User: The target is the copper chaperone CopZ from Bacillaceae.

Target sequence: MITRTFSITDFHKGDEARIEEILYDVWGVRNVEVNSNLGLATVSFDEKAASWQDFTQAVADSGFEVNG

Starting antibody Fv, numbered sequentially along each chain: VH: EVQLQQSGAELVRAGSSVKMSCKASGYIFDLSVINWVKQRPGQGLEWIGYIVPEIGLPKYNEKFKGKTTLTVDKSSSTAYMQLRSLTSEDSAVYFCARILVTTRTSKMDYWGQGTTLTVSS VL: DISMTQGTSSLSARLGDRVTISCRASQDIENDLNWYQQKPDGTVSLLIYYASNLQSGVPSRFSGSGSGTDYSLTISTLEQEDIATYFCQQTKGLPFTFGGGTKLEIK

Co-folded model of the target and the binder:
Amino acid sequence: MITRTFSITDFHKGDEARIEEILYDVWGVRNVEVNSNLGLATVSFDEKAASWQDFTQAVADSGFEVNG
Amino acid sequence: EVQLQQSGAELVRAGSSVKMSCKASGYIFDLSVINWVKQRPGQGLEWIGYIVPEIGLPKYNEKFKGKTTLTVDKSSSTAYMQLRSLTSEDSAVYFCARILVTTRTSKMDYWGQGTTLTVSS
Amino acid sequence: DISMTQGTSSLSARLGDRVTISCRASQDIENDLNWYQQKPDGTVSLLIYYASNLQSGVPSRFSGSGSGTDYSLTISTLEQEDIATYFCQQTKGLPFTFGGGTKLEIK
Repeated sequence: MITRTFSITDFHKGDEARIEEILYDVWGVRNVEVNSNLGLATVSFDEKAASWQDFTQAVADSGFEVNG
Repeated sequence: EVQLQQSGAELVRAGSSVKMSCKASGYIFDLSVINWVKQRPGQGLEWIGYIVPEIGLPKYNEKFKGKTTLTVDKSSSTAYMQLRSLTSEDSAVYFCARILVTTRTSKMDYWGQGTTLTVSS
Repeated sequence: DISMTQGTSSLSARLGDRVTISCRASQDIENDLNWYQQKPDGTVSLLIYYASNLQSGVPSRFSGSGSGTDYSLTISTLEQEDIATYFCQQTKGLPFTFGGGTKLEIK
């Protein structure tokens, strides 16, 4: 199990629930923490079930600019 | 035990640059952001910015853009702050402080001991 | 930027006094407010986070209250070790900003 963090540009408090939902829909996810005050999302996941790119791409596909 | 150990006091001439360090121990470095805070003598605290160790990307208070560069070395769990073009206004104590990214609270729960910078003419 | 104002820069009190330090934000910060203590030797530590939550290891004589723009730190019974400067900090938005500090002295 791995824990990784990425940044999300123009991410506001109203977006937190949506970002969490997107990340929890990725196979292998174990935990998600989002903090719009820092502009960061942190994901714990099973690296045998998912790659890190599965998480960052899911958020990017929903219209957010991501870095990490 | 969580510790942020900062580098020693610096006495430098105006116009030069200085680089100070903040070494983290007792926790997983990548699960935090490292903040830097300035305190001039007899004055309050000013937030300089933070760096996300996992990404290596800083975020700056606009007031300190151009003055500061924040970097990390993940292999040594160390954050660095460089100050350039030093003037007497840069004489201060500089703190590092962590915020964990594994919670939603944005609290600086551990601080380094501070690095005193004195800029001489 | 969100500005933070502490109503007094210096406060004198006697041992055993109840002490209240105020902090006002220029806008609603929704309890994203921390309190820090800086001892005379320069050491900084977290006391209170999210307006009213006591940080682990902090004595229960410290408490935080308030909401919206107005916040307070209270020391119920002042002790010698509480001689320090106290700072509020908002974390609602970047840049994070601190109040100017309140230096607490023994009368």

All structures and effects here are computed, and none is confirmed by experiment.

What does VH T102N do?

Model: T102, in CDR-H3, only grazes target E33. Computed binding is essentially unchanged, so the starting design remains the incumbent. Asparagine grazes E33 too, suggesting that another small polar residue serves equally well.

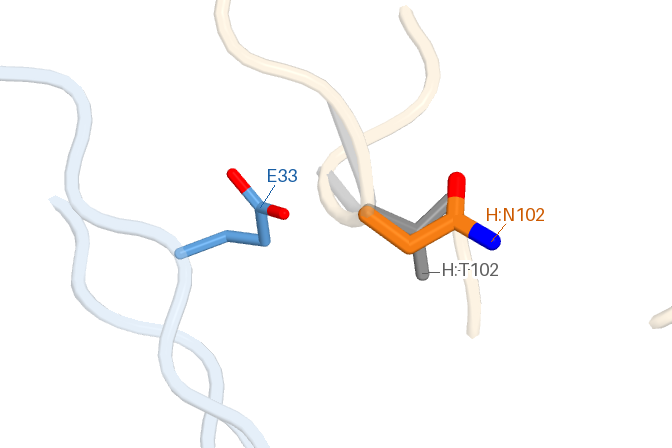
VH T102N beside target E33, with the old side chain gray, the new one orange and target residues blue. Here and below, any dashes link polar atoms that lie close in one sampled model; the text counts only contacts that most of the models share.

User: And VH V33M?

Model: This CDR-H1 valine lightly touches target L38 and L40. The mutation brings a large predicted loss. No reliable pose emerges, so crowding by the longer methionine is only a guess.

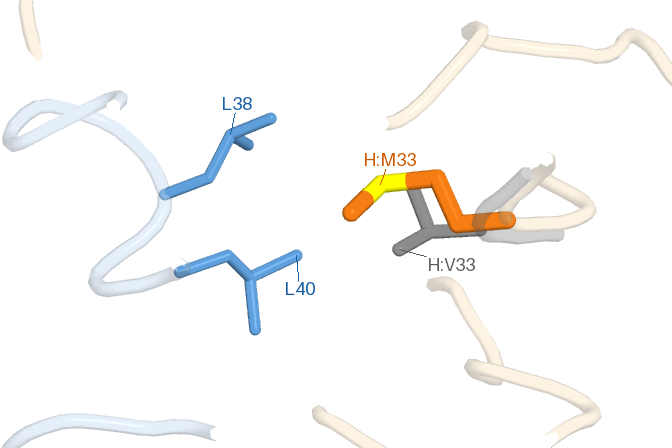
VH V33M with target L38 and L40.

User: What about VH I99L?

Model: I99, in CDR-H3, rests against target L38. The candidate underperforms in silico. Leucine hardly reaches L38, and although new contacts form elsewhere, VH V101 loses its hold on target T42. Isoleucine's branching probably fits better.

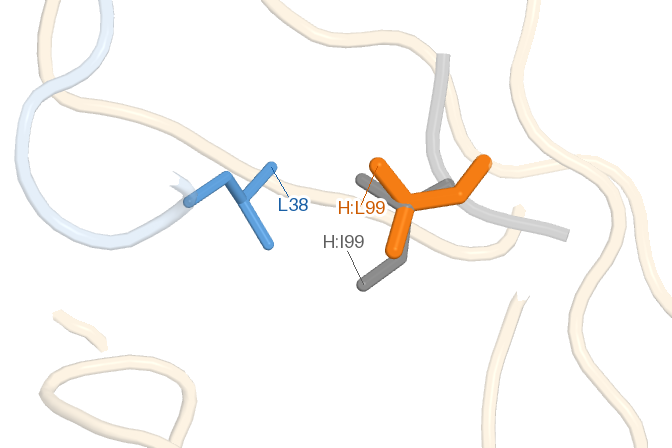
VH I99L with target L38.

User: How does VH V52F fare?

Model: V52, in CDR-H2, packs against target L40. Computed binding goes down. Phenylalanine keeps L40 and adds target T5, and further contacts appear nearby, so the contacts do not explain the loss.

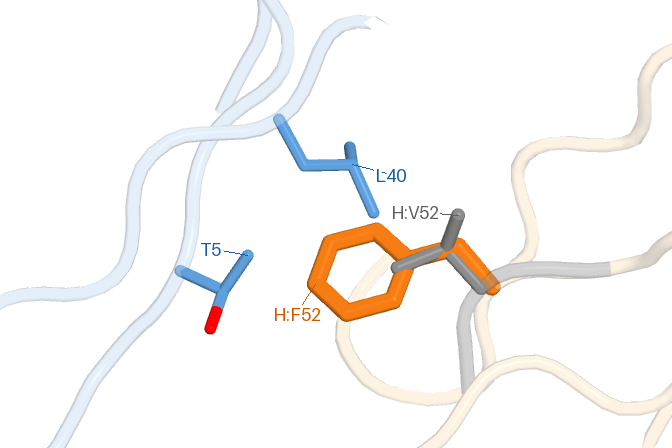
VH V52F with target T5 and L40.

User: And VH V101G?

Model: V101 lies against target T42 and hydrogen-bonds to it through its own backbone. The result is a predicted loss, with no dependable pose. Glycine may both remove the packing and loosen CDR-H3.

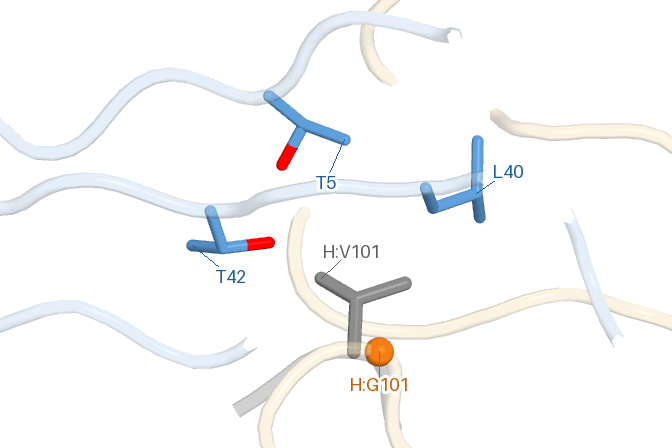
VH V101G with target T5, L40 and T42.

User: What happens with VH S106R?

Model: S106 hydrogen-bonds to target N35. Computed binding goes down sharply. The complex cannot be modelled with confidence, but arginine is plausibly too long for a space that suits serine.

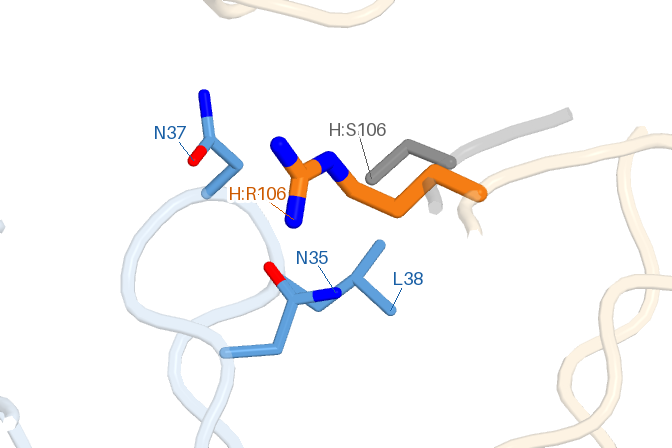
VH S106R with target N35, N37 and L38.

User: What about VH E54D?

Model: E54, in CDR-H2, packs against target R4 and T5, forming a salt bridge with R4 and a hydrogen bond to the T5 backbone. This candidate outperforms in silico and becomes the incumbent. Aspartate keeps everything except the T5 packing. Its shorter side chain may make the same polar bonds while giving up less freedom of movement.

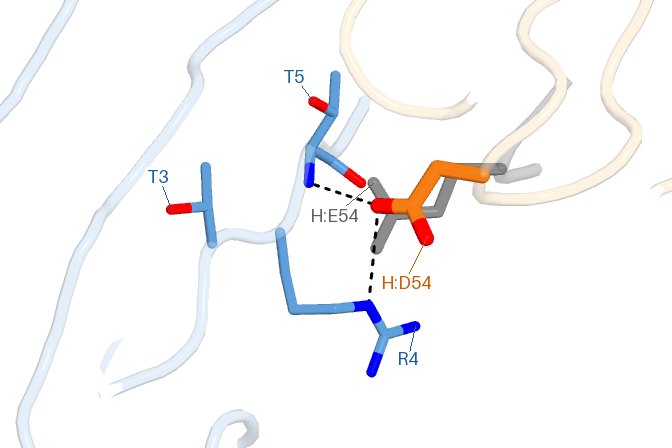
VH E54D with target T3, R4 and T5.

User: And VL E30I?

Model: E30, in CDR-L1, forms a salt bridge with target K13. Computed binding holds about level, and the incumbent stays. Isoleucine merely brushes K13, so the bridge seems to contribute little.

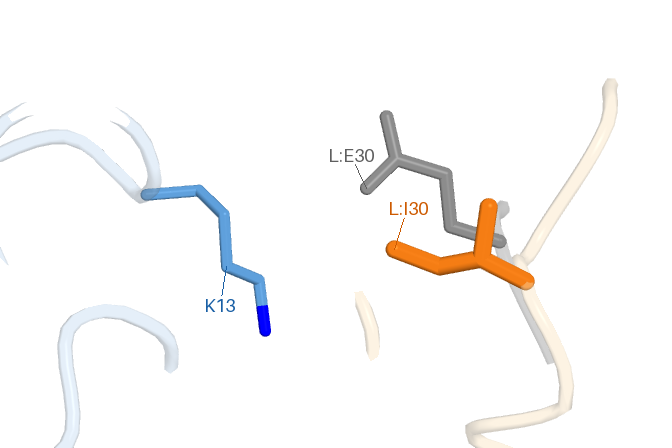
VL E30I with target K13.

User: What does VL T91I do?

Model: T91, in CDR-L3, hydrogen-bonds to target N37 through its backbone. There is no clear predicted change, so the mutation is not kept. The bond survives, probably because it needs no particular side chain, and VL D32 gains a salt bridge with target K13 to no evident benefit.

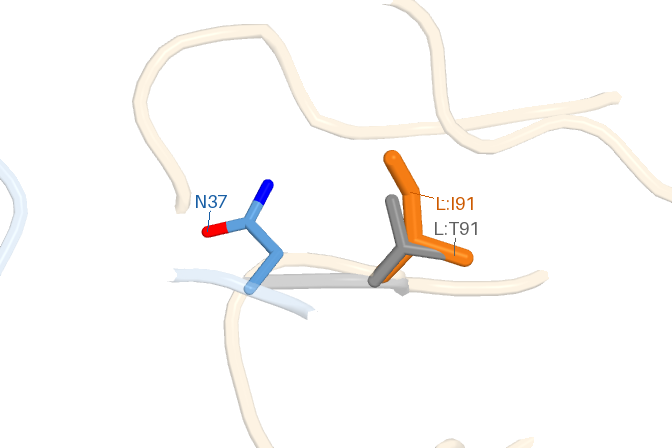
VL T91I with target N37.

User: How about VH D54G?

Model: D54 pairs with target R4 and bonds to the T5 backbone. The candidate underperforms the incumbent in silico. Glycine makes no lasting contact with the target. Taken with glutamate and aspartate, this suggests that shortening helps only while the carboxylate remains.

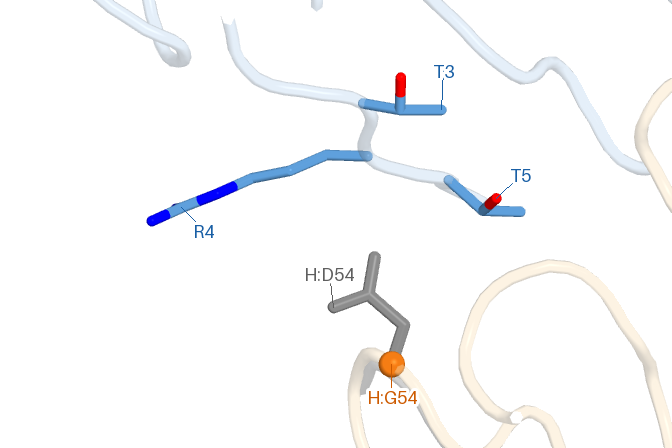
VH D54G with target T3, R4 and T5.

User: And VL Y50F?

Model: This CDR-L2 tyrosine just skims target K13. Computed binding scarcely moves, and the incumbent stands. Phenylalanine has no persistent target contact, so the hydroxyl appears dispensable.

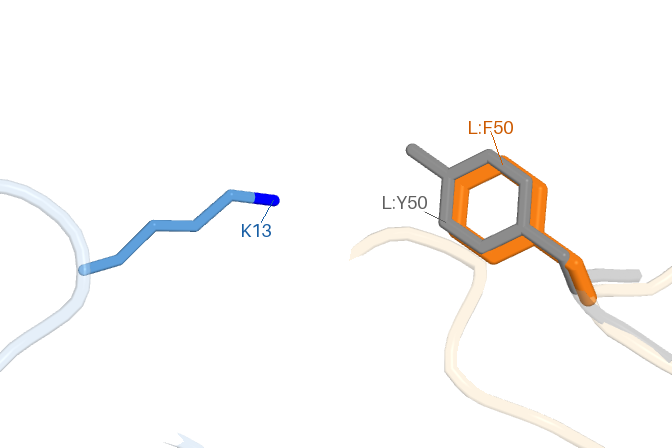
VL Y50F with target K13.

User: What about VH T102Y?

Model: The incumbent still has threonine here, grazing target E33. Tyrosine gives a large predicted loss. It also grazes E33, and VL D32 gains a salt bridge to target K13, neither of which explains the drop. The ring may be too bulky for the loop.

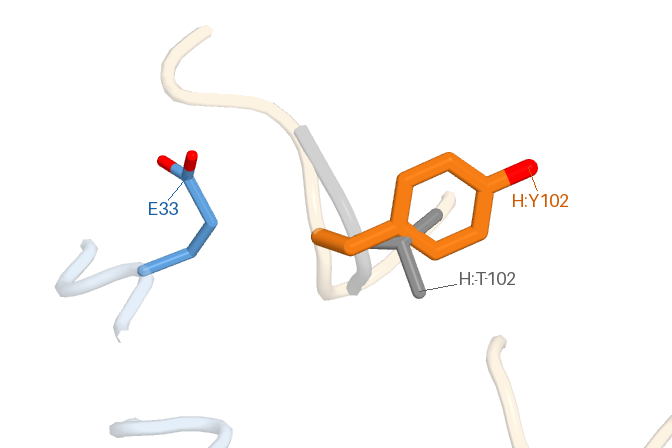
VH T102Y with target E33.

User: And VH T102V?

Model: Valine replaces the same threonine at the edge of target E33. Computed binding goes down. The new residue lightly touches target T3, E33 and T42. Since valine matches threonine in size and asparagine is tolerated, the position seems to need polarity as well as compactness.

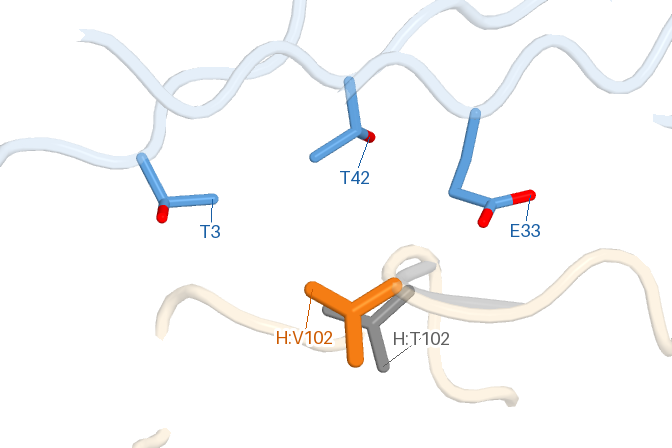
VH T102V with target T3, E33 and T42.

User: How does VH Y50F fare?

Model: This CDR-H2 tyrosine packs against target L38 and hydrogen-bonds to its backbone. The mutation yields a predicted gain and joins VH E54D in the new incumbent. Phenylalanine keeps the packing but loses the bond, while VH K59 now hydrogen-bonds to target S7 and the L38 backbone. Removing the hydroxyl may make room for the lysine.

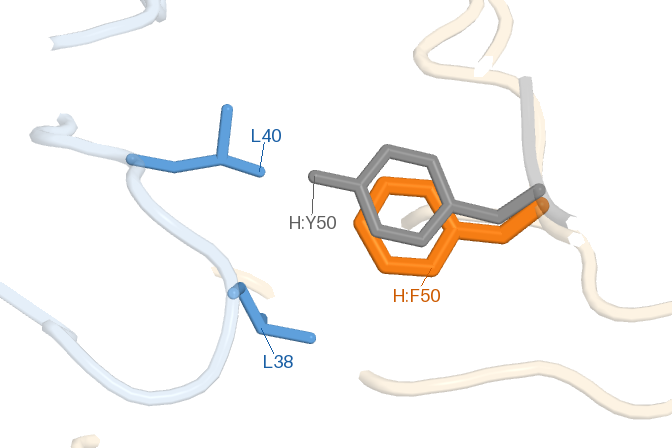
VH Y50F with target L38 and L40.

User: What about VH T103I?

Model: T103 has glancing contacts with target E33 and N35. The candidate underperforms in silico. Isoleucine brushes only E33, and neighboring VH R104 loses its salt bridge to that residue. Threonine may help position the arginine.

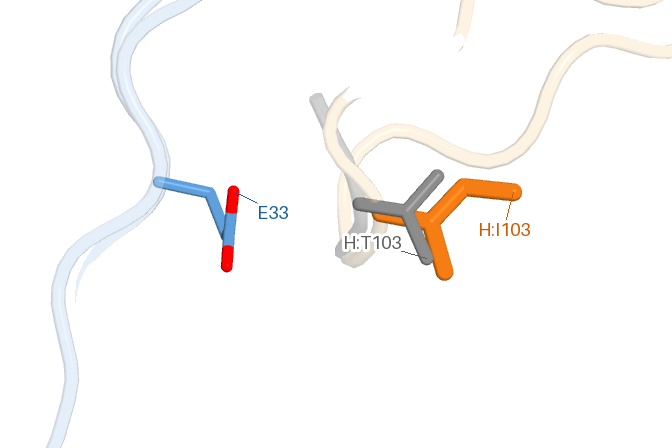
VH T103I with target E33.

User: And VH R104L?

Model: R104 forms salt bridges with target E20 and E33, and its backbone hydrogen-bonds to target N35. Computed binding goes down steeply. Leucine only packs against E33, and the bridge from VL E30 to target K13 also disappears. An uncharged side chain probably leaves this acidic patch without a partner.

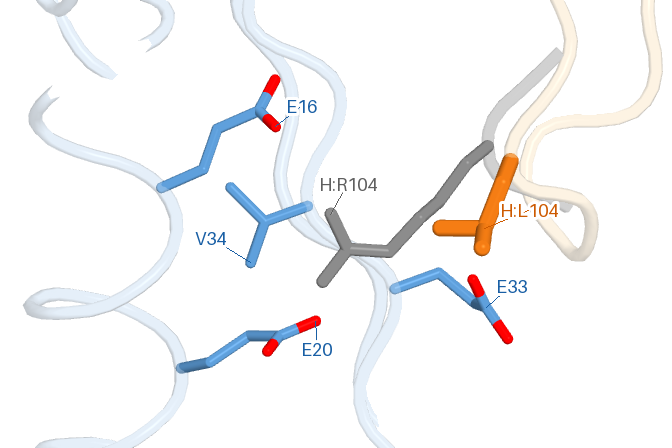
VH R104L with target E16, E20, E33 and V34.

User: Which design comes out best, and what does this target want?

Model: The best carries VH E54D+Y50F, with a confidently modelled interface and a large predicted gain over the start.

Its sequence: VH: EVQLQQSGAELVRAGSSVKMSCKASGYIFDLSVINWVKQRPGQGLEWIGFIVPDIGLPKYNEKFKGKTTLTVDKSSSTAYMQLRSLTSEDSAVYFCARILVTTRTSKMDYWGQGTTLTVSS VL: DISMTQGTSSLSARLGDRVTISCRASQDIENDLNWYQQKPDGTVSLLIYYASNLQSGVPSRFSGSGSGTDYSLTISTLEQEDIATYFCQQTKGLPFTFGGGTKLEIK

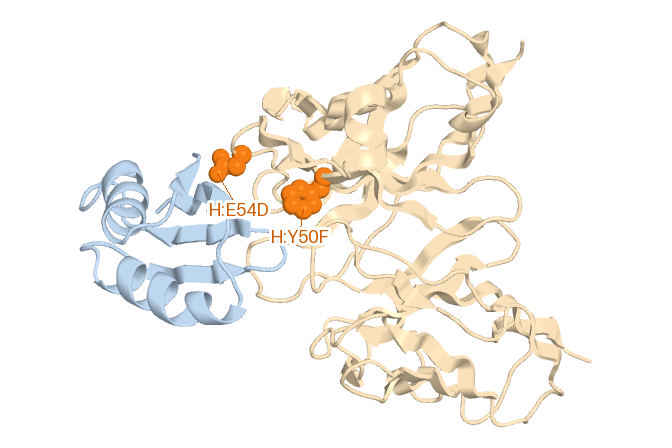
The whole final complex, with the target pale blue, the binder pale orange and the side chains that differ from the start as orange spheres.

The predictions favor a snug hydrophobic surface around target L38 and L40, supplied by VH F50, V52 and I99 and VL F96, with VH V101 against target T42. Charged residues complement it: a short acid at VH 54 for target R4 and the T5 backbone, and arginine at VH 104 for target E20 and E33. They also favor small polar residues at VH 102, 103 and 106, with S106 bonding to target N35, and phenylalanine at VH 50, which appears to let VH K59 reach target S7 and the L38 backbone.

In the models, the changes to avoid are added bulk at VH 33, 52, 102 and 106, leucine at VH 99 or 104, glycine at VH 54 or 101, and hydrophobic replacements at VH 102 or 103. VL 30, 50 and 91 tolerate the mutations tried, and extra contacts alone do not ensure better predicted binding.